Side-chain replacements in an antibody Fv against an HPt domain protein

The target is a histidine-containing phosphotransfer (HPt) domain-containing protein from Pseudomonadota, possibly one domain of a longer chain.

Target sequence: MSDPVLNLDKLNAWRQMDPEGGAGFIKKLITIYLSSAPAFQIRIEHAIQAADSDALVRAAHTFKSSASNIGAELLADICRQLEEYGDKNQLSEATELLVEMQNESQRVITALKELLEEC

Starting Fv: VH: QVQLVQSGAEVKKPGASVKVSCKASGYTFTYDPMHWVRQAPGQGLEWMGRIFVRSGYTKYAPRLQDRVTMTRDTSTSTVYMELSSLRSEDTAVYYCARLNVLPPGTDKYEDYWGQGTTVTVSS VL: DVVMTQSPLSLPVTLGQPASISCKSSQSLLLDRGNADLNWFQQRPGQSPRRLIYKVSNRDSGVPDRFSGSGSGTDFTLKISRVEAEDVGVYYCMQSNRSPITFGQGTRLEIK

Folding the sequences together gives this model.
């Protein structure tokens, strides 16, 4: 059974905060996410490849915040775990989560692009 | 609510193997791994290893790595721990656990433990 | 492996009196990145373990404030300011800073 990719209640809350009552604010948030998420993902991958725990913590924290803001709660949870593994210098465990992070990030990107087309 | 339900008690002879199951039910909207922890009678807790349920990646305690295998079946939300070449000192209660889980939309960390499975190894 | 050594292993306590449990690690848990991931668990008779304290000094949700944790480096302490009958059980420290995860031997708290 598939887990939800996006928390639609959180996204609808952002939509309701739009002063013009439309989708303009949420579209801007999605566009910002889509423009930056690939770089955040690459920074995590590079930090693990370089065995750089400090870089991993910083990159995972950033991607976690970005994912949480857009309602991608499962991706944010994966990033939280990557941040914890970085804090504990457990890079082998972090490496084992990379595939899960990559797969979930792609699911998020796909779901957000679909939402943009509906607007 | 999240529950971890384990298979029933087992009695085994030395040299045999045992396979304990742990079925998750309820909402498990996280990637946290499943841990296995055992407790011999009157003794403390010993971490055996963990498995990332979705990927199947495992890490085992070095003391047990030659004898333990953890697997999963994602279609039934079940994780398995198999311990081979059983010895009398493997007599214990075996727990599955998801530790330090942050359920989506919350700021409260949770632990989920199975009820434990007694494995008795006797000649 | 990081060996976690608890003392005492048996702790008879009079109701209402304080209790203190020591946990020492064979390696420093003070890592480059700060606080130890040192945890305290309680196991009541016939039950699965329950987390009381995480990251040295933080009480888990629903844990009474009579429980407190402290320490750093290799030396950690769990304190109960006033022992109640429901506190009977075995207490374990656990580190998850280094693989494998390891527990202390346990401290059996009993009411005398």
């Amino acid at each position: 059974m598939s887990d939800p990719v996006l928390n639609l209640d959180k996204l609808n809350a952002w939509r309701q905060m739009d002063p013009e009552g439309g989708a303009g604010f949420i579209k801007k948030l999605i566009t910002i996410y889509l423009s930056s998420a690939p770089a955040f993902q690459i920074r995590i991958e590079h930090a693990i490849q370089a065995a750089d725990s400090d870089a991993l913590v910083r990159a995972a924290h950033t991607f976690k915040s970005s994912a949480s803001n857009i309602g991608a709660e499962l991706l944010a949870d994966i990033c939280r775990q990557l941040e914890e593994y970085g804090d504990k210098n457990q890079l082998s465990e972090a490496t084992e989560l990379l595939v899960e992070m990559q797969n979930e990030s792609q699911r998020v990107i796909t779901a957000l692009k679909e939402l943009l087309e509906e607007c | 609510q999240v529950q971890l339900v384990q298979s029933g008690a087992e009695v085994k002879k030395p040299g045999a193997s045992v396979k304990v199951s742990c079925k998750a039910s309820g909402y498990t909207f996280t990637y946290d791994p499943m841990h296995w922890v055992r407790q011999a009678p009157g003794q403390g807790l010993e971490w055996m290893g963990r498995i990332f349920v979705r990927s199947g990646y495992t890490k085992y305690a070095p003391r047990l790595q030659d004898r333990v295998t953890m697997t999963r079946d994602t279609s039934t939300s079940t994780v398995y721990m198999e311990l081979s070449s059983l010895r009398s000192e493997d007599t214990a209660v075996y727990y599955c656990a998801r530790l330090n889980v942050l359920p989506p939309g919350t700021d409260k960390y949770e632990d989920y433990w199975g009820q434990g499975t007694t494995v008795t190894v006797s000649s | 492996d990081v060996v976690m050594t608890q003392s005492p292993l048996s702790l008879p306590v009079t109701l209402g009196q304080p209790a203190s449990i020591s946990c020492k690690s064979s390696q420093s848990l003070l890592l480059d990145r700060g606080n130890a991931d040192l945890n305290w668990f309680q196991q009541r008779p016939g039950q699965s373990p329950r987390r009381l304290i995480y990251k040295v000094s933080n009480r888990d949700s629903g844990v009474p404030d009579r429980f407190s944790g402290s320490g750093s480096g290799t030396d950690f302490t769990l304190k109960i300011s006033r022992v109640e009958a429901e506190d009977v059980g075995v207490y374990y420290c656990m580190q998850s800073n280094r693989s494998p995860i390891t527990f202390g031997q346990g401290t059996r708290l009993e009411i005398k």

The site is mostly helical and rich in acidic residues, with target R80 and K88 supplying positive charge and target I78, Y85 and L97 offering nonpolar surface. Binder residues are marked HC (heavy chain) or LC (light chain) and numbered sequentially along each chain. All structures and outcomes here are predicted by a model, and none is measured. Each variant is made from, and compared with, the best design so far, called the incumbent.

1. What does LC S96D do in CDR-L3? Prediction: a large gain. The aspartate keeps the serine's backbone hydrogen bond to target K88 and adds a salt bridge to it, the likely source of the benefit. Elsewhere, contacts rearrange, and HC D32 loses its salt bridge to target R80. The replacement is carried forward.

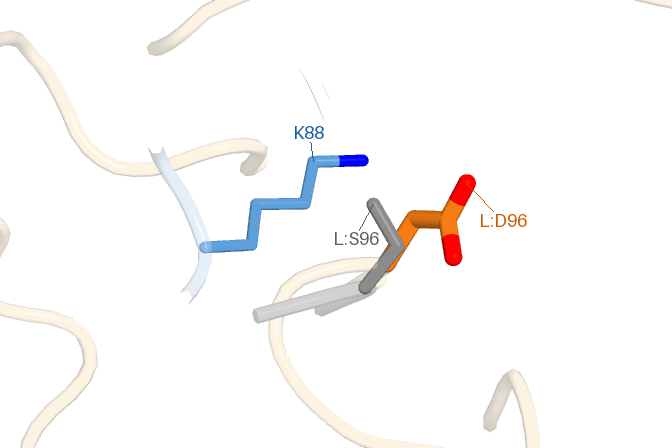
LC S96D beside target K88, with the old side chain gray, the new one orange and the target residue blue. Each close-up shows one of several predicted models, with close polar atoms joined by dashes; some don't hold up in repeat predictions, and the text doesn't count them.

2. How does HC T30Y + HC D32Q fare in CDR-H1? Prediction: the modelled interface deteriorates. HC T30 rests against target D77, whereas the tyrosine only grazes the target. HC Q32 gains a hydrogen bond to target D77, but the pose shifts and HC F29 loses its packing against target P4, N7 and E73. Neither replacement can be blamed alone, and the incumbent stays.

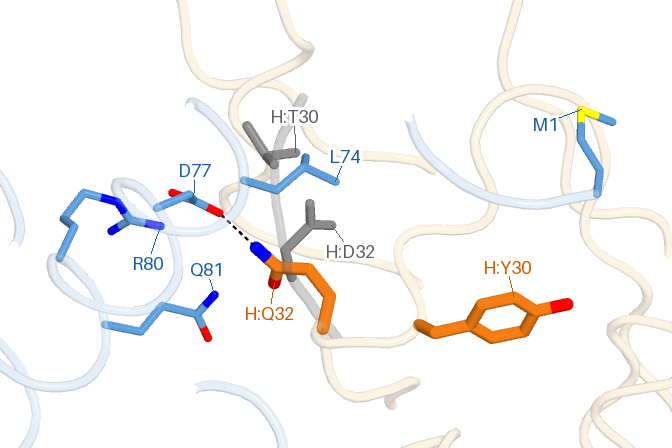
HC T30Y + HC D32Q with target M1, L74, D77, R80 and Q81.

3. What follows from LC N97S in CDR-L3? Prediction: the calculation disfavors it. The asparagine makes a backbone hydrogen bond to target Q90, while the serine here only brushes target K88 and Q90. HC F29 also loses contact with target N7 and E73. These losses seem to outweigh new contacts elsewhere, and the variant is set aside.

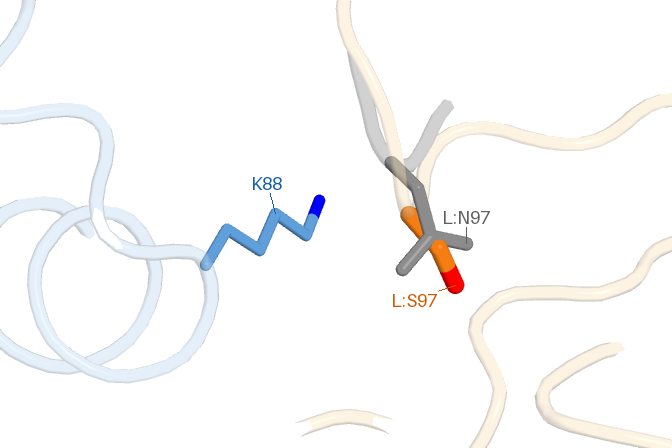
LC N97S near target K88.

4. What happens with HC Y57F + HC L102K, in CDR-H2 and CDR-H3? Prediction: a loss, so neither is kept. Phenylalanine lies against target E96 as the tyrosine does, but lysine gives up the leucine's packing against target R80. A positive charge beside an arginine is a plausible cost, though the pair does not isolate it.

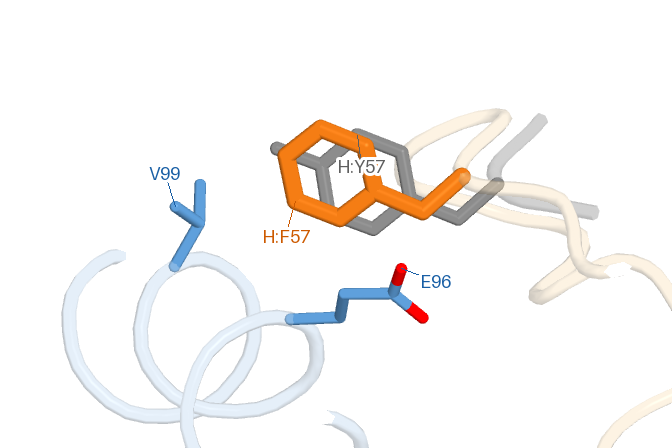
HC Y57F with target E96 and V99.

5. How does the interface respond to HC R54T in CDR-H2? Prediction: it deteriorates sharply. The arginine forms salt bridges with target E100 and E104, while threonine offers only a hydrogen bond and packing to target E100. Pairing with these acids appears to be worth more than relief from the like charge of nearby target R107. The arginine stays.

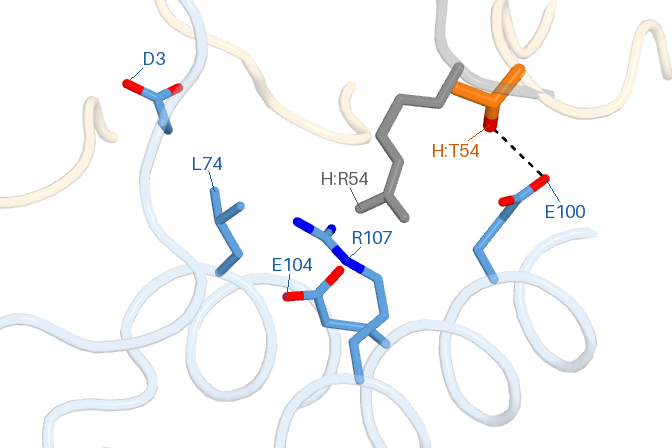
HC R54T with target D3, L74, E100, E104 and R107.

6. What comes of HC F29S + LC N97S? Prediction: the pair is strongly disfavored and is dropped. The CDR-H1 phenylalanine covers target P4, N7 and E73, whereas the small serine scarcely reaches the target. LC S97 again lacks the bond to target Q90. Since the loss exceeds that of LC N97S alone, removing the ring probably adds a cost of its own.

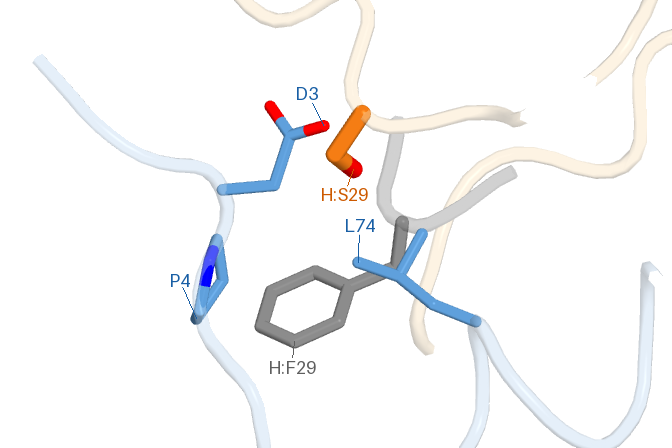
HC F29S with target D3, P4 and L74, the old binder laid onto the new pose.

7. Where does HC Y27M + LC R98S rank, with replacements in CDR-H1 and CDR-L3? Prediction: far below the incumbent, which stays. HC Y27 lies against target D3 and P4, but methionine finds no lasting contact, and HC F29 loses its packing too. LC position 98 only skims target Q90 with either side chain. Disturbance of CDR-H1 may contribute, but the two effects cannot be separated.

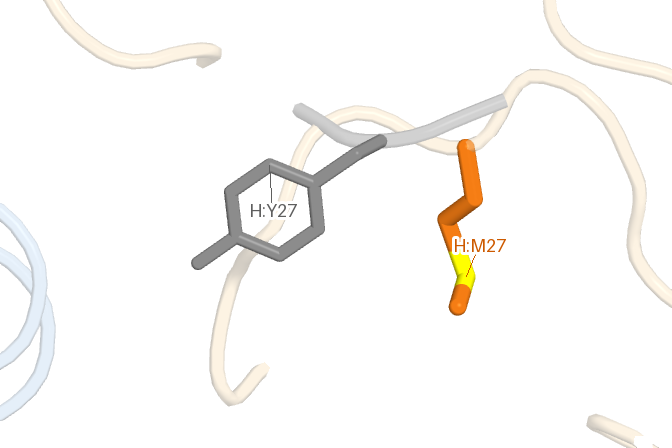
HC Y27M, the old binder laid onto the new pose, with no target residue close enough to draw.

8. What is the effect of LC N97Y? Prediction: a large loss, and the incumbent stands. The asparagine has its backbone hydrogen bond to target Q90, but with tyrosine the model cannot place the binder reliably. There are therefore no trustworthy new contacts to explain the result.

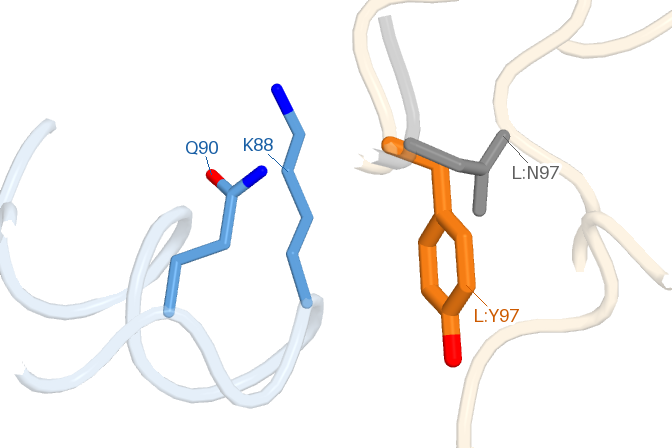
LC N97Y with target K88 and Q90.

9. How does the calculation treat HC Y27R + HC F29I? Prediction: it disfavors the pair, and neither is adopted. The two aromatic rings together cover target D3, P4, N7 and E73. In their place, arginine makes only glancing contact with target D3, and isoleucine settles against target S2. The new pair seems to fit this surface less fully.

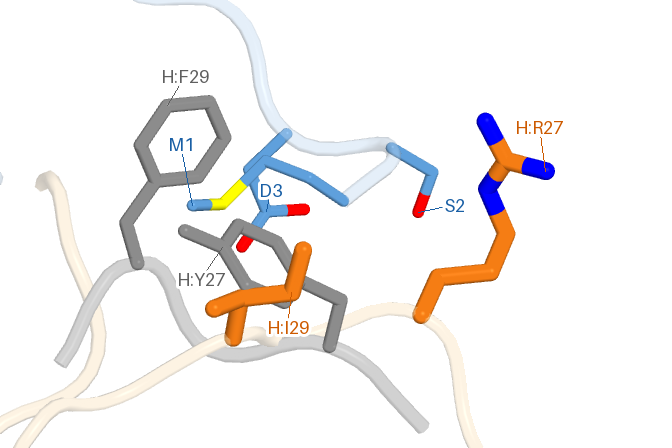
HC Y27R + HC F29I with target M1, S2 and D3, the old binder laid onto the new pose.

10. What does HC F52Y + LC D32I do, in CDR-H2 and CDR-L1? Prediction: the modelled interface improves. Tyrosine keeps the ring against target L97 and adds hydrogen bonds to target Q81 and Y85. LC D32 has no stable contact, whereas isoleucine meets target S53 and D87 and makes backbone hydrogen bonds with the latter. Neighboring LC R33 trades a salt bridge with target D54 for one with target E83. Both the added hydroxyl and the removal of an acid near target D87 may help, and the two replacements are carried forward together.

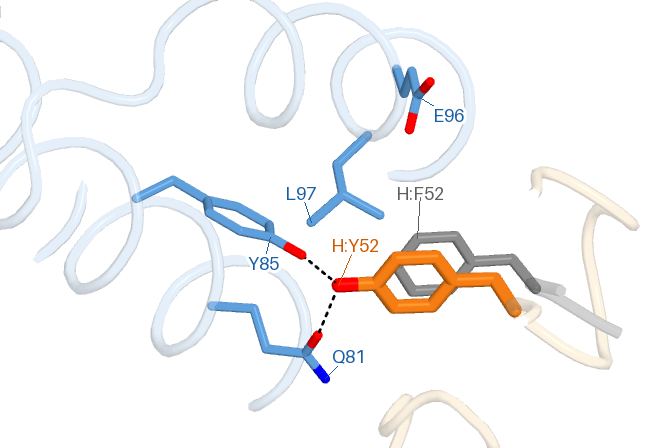
HC F52Y with target Q81, Y85, E96 and L97.

11. How does HC Y27R + HC P33H fare in CDR-H1? Prediction: a large loss, leaving the incumbent in place. Arginine gives up the tyrosine's packing against target D3, and histidine, like proline, hardly engages the target. HC Y31 also loses contacts with target D77 and L97. Proline may help hold the loop's shape, but this variant does not test it alone.

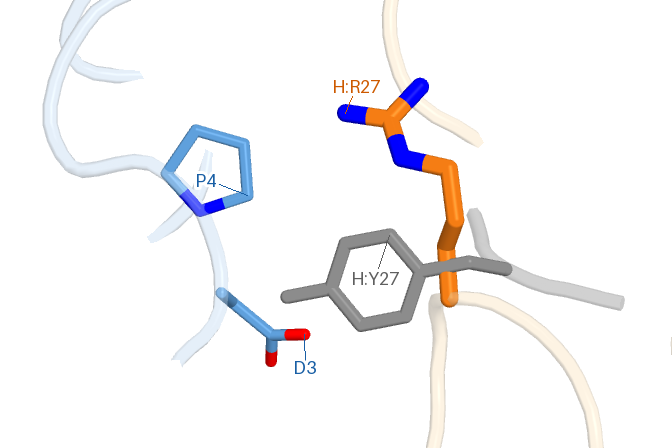
HC Y27R with target D3 and P4.

12. What does LC N97S do in the present incumbent? Prediction: it is favored and is carried forward. This time the serine preserves the backbone hydrogen bond to target Q90, and LC K55 gains a salt bridge with target E84. The same replacement is disfavored in variant 3, so its value depends on the background. HC Y52 and LC I32 may seat the binder in a way that lets the bond survive.

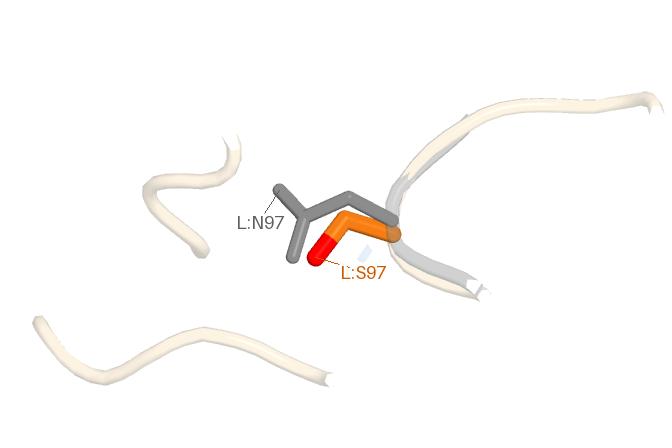
LC N97S, with no target residue close enough to draw.

13. What follows from HC Y31K in CDR-H1? Prediction: the modelled interface deteriorates greatly. The tyrosine nestles against target I78, L97 and E100, hydrogen-bonds to that glutamate, and makes backbone hydrogen bonds to target D77 and Q81. Lysine holds none of these, and CDR-H3 loses contacts with target R80. Even on an acidic surface, positive charge apparently cannot substitute for a well-seated ring. The tyrosine is retained.

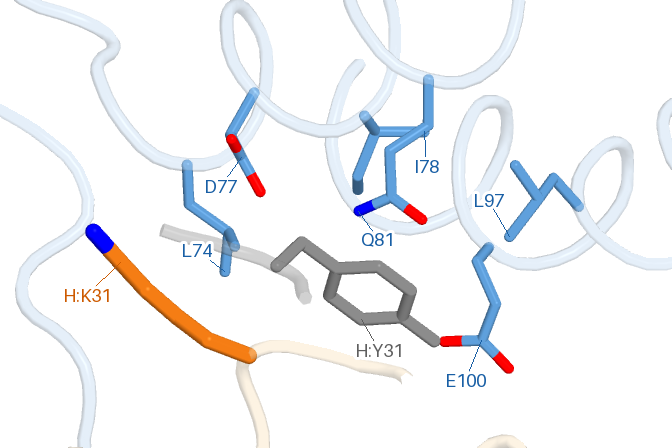
HC Y31K with target L74, D77, I78, Q81, L97 and E100.

14. What comes of HC Y27V + HC Y109E, in CDR-H1 and CDR-H3? Prediction: essentially no change, so the incumbent stays. Valine loses the contacts with target D3 and P4. HC Y109 only brushes target R80, whereas glutamate forms a salt bridge with it but sits near the like charge of target E84. Gains and costs may cancel, or each may be small.

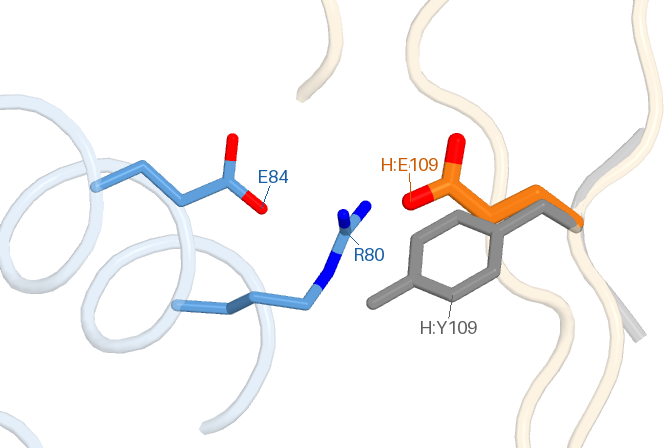
HC Y109E with target R80 and E84.

15. How does HC F29M compare? Prediction: about level with the incumbent, and it is not adopted. Phenylalanine touches target P4, L6, N7 and E73, and methionine keeps target P4 and E73. A long, flexible hydrophobic side chain seems able to do much of the ring's work.

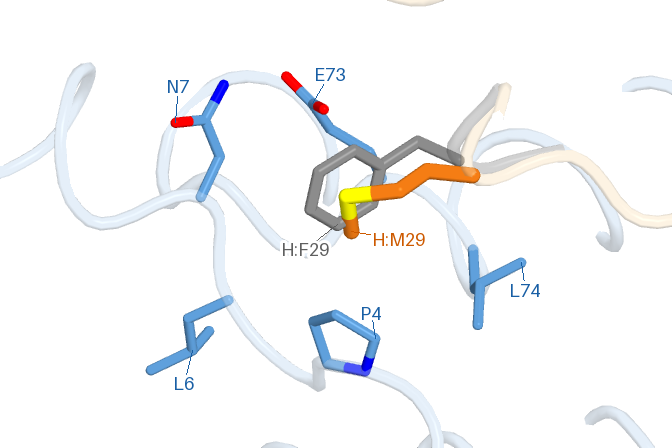
HC F29M with target P4, L6, N7, E73 and L74.

The best design overall carries HC F52Y + LC D32I + LC S96D + LC N97S, and the calculation strongly favors it over the start.

Final Fv: VH: QVQLVQSGAEVKKPGASVKVSCKASGYTFTYDPMHWVRQAPGQGLEWMGRIYVRSGYTKYAPRLQDRVTMTRDTSTSTVYMELSSLRSEDTAVYYCARLNVLPPGTDKYEDYWGQGTTVTVSS VL: DVVMTQSPLSLPVTLGQPASISCKSSQSLLLIRGNADLNWFQQRPGQSPRRLIYKVSNRDSGVPDRFSGSGSGTDFTLKISRVEAEDVGVYYCMQDSRSPITFGQGTRLEIK

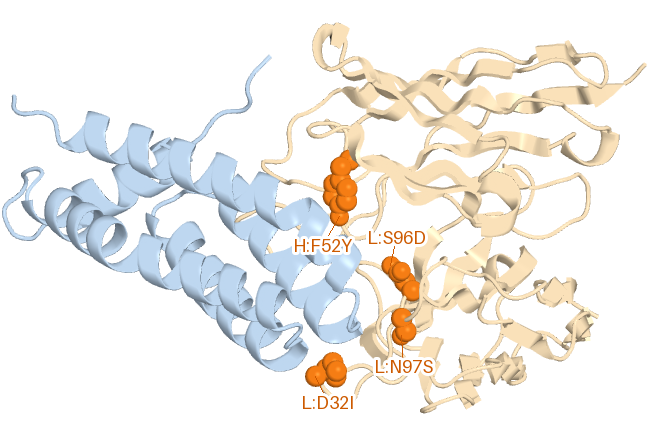
The whole final complex, with the target pale blue, the binder pale orange and side chains that differ from the start as orange spheres.

Against this target, the predictions favor charges matched to local partners: an aspartate at LC 96 for target K88, and an arginine at HC 54 for the acids around target E104. They favor tyrosine at HC 31, where packing against target I78 and L97 combines with hydrogen bonding, and a large hydrophobic residue, phenylalanine or methionine, at HC 29. Tyrosine at HC 52 and isoleucine at LC 32 are favored as a pair, and serine at LC 97 is favored once that pair is present.

The predictions argue against lysine at HC 31, threonine at HC 54, tyrosine at LC 97 and probably serine at HC 29. Evidence for keeping HC Y27, T30, P33 and L102 is weaker, because it comes only from paired replacements. Although the site is acidic, no variant that introduces a lysine or arginine is favored, which suggests that a positive charge needs a specific partner within reach.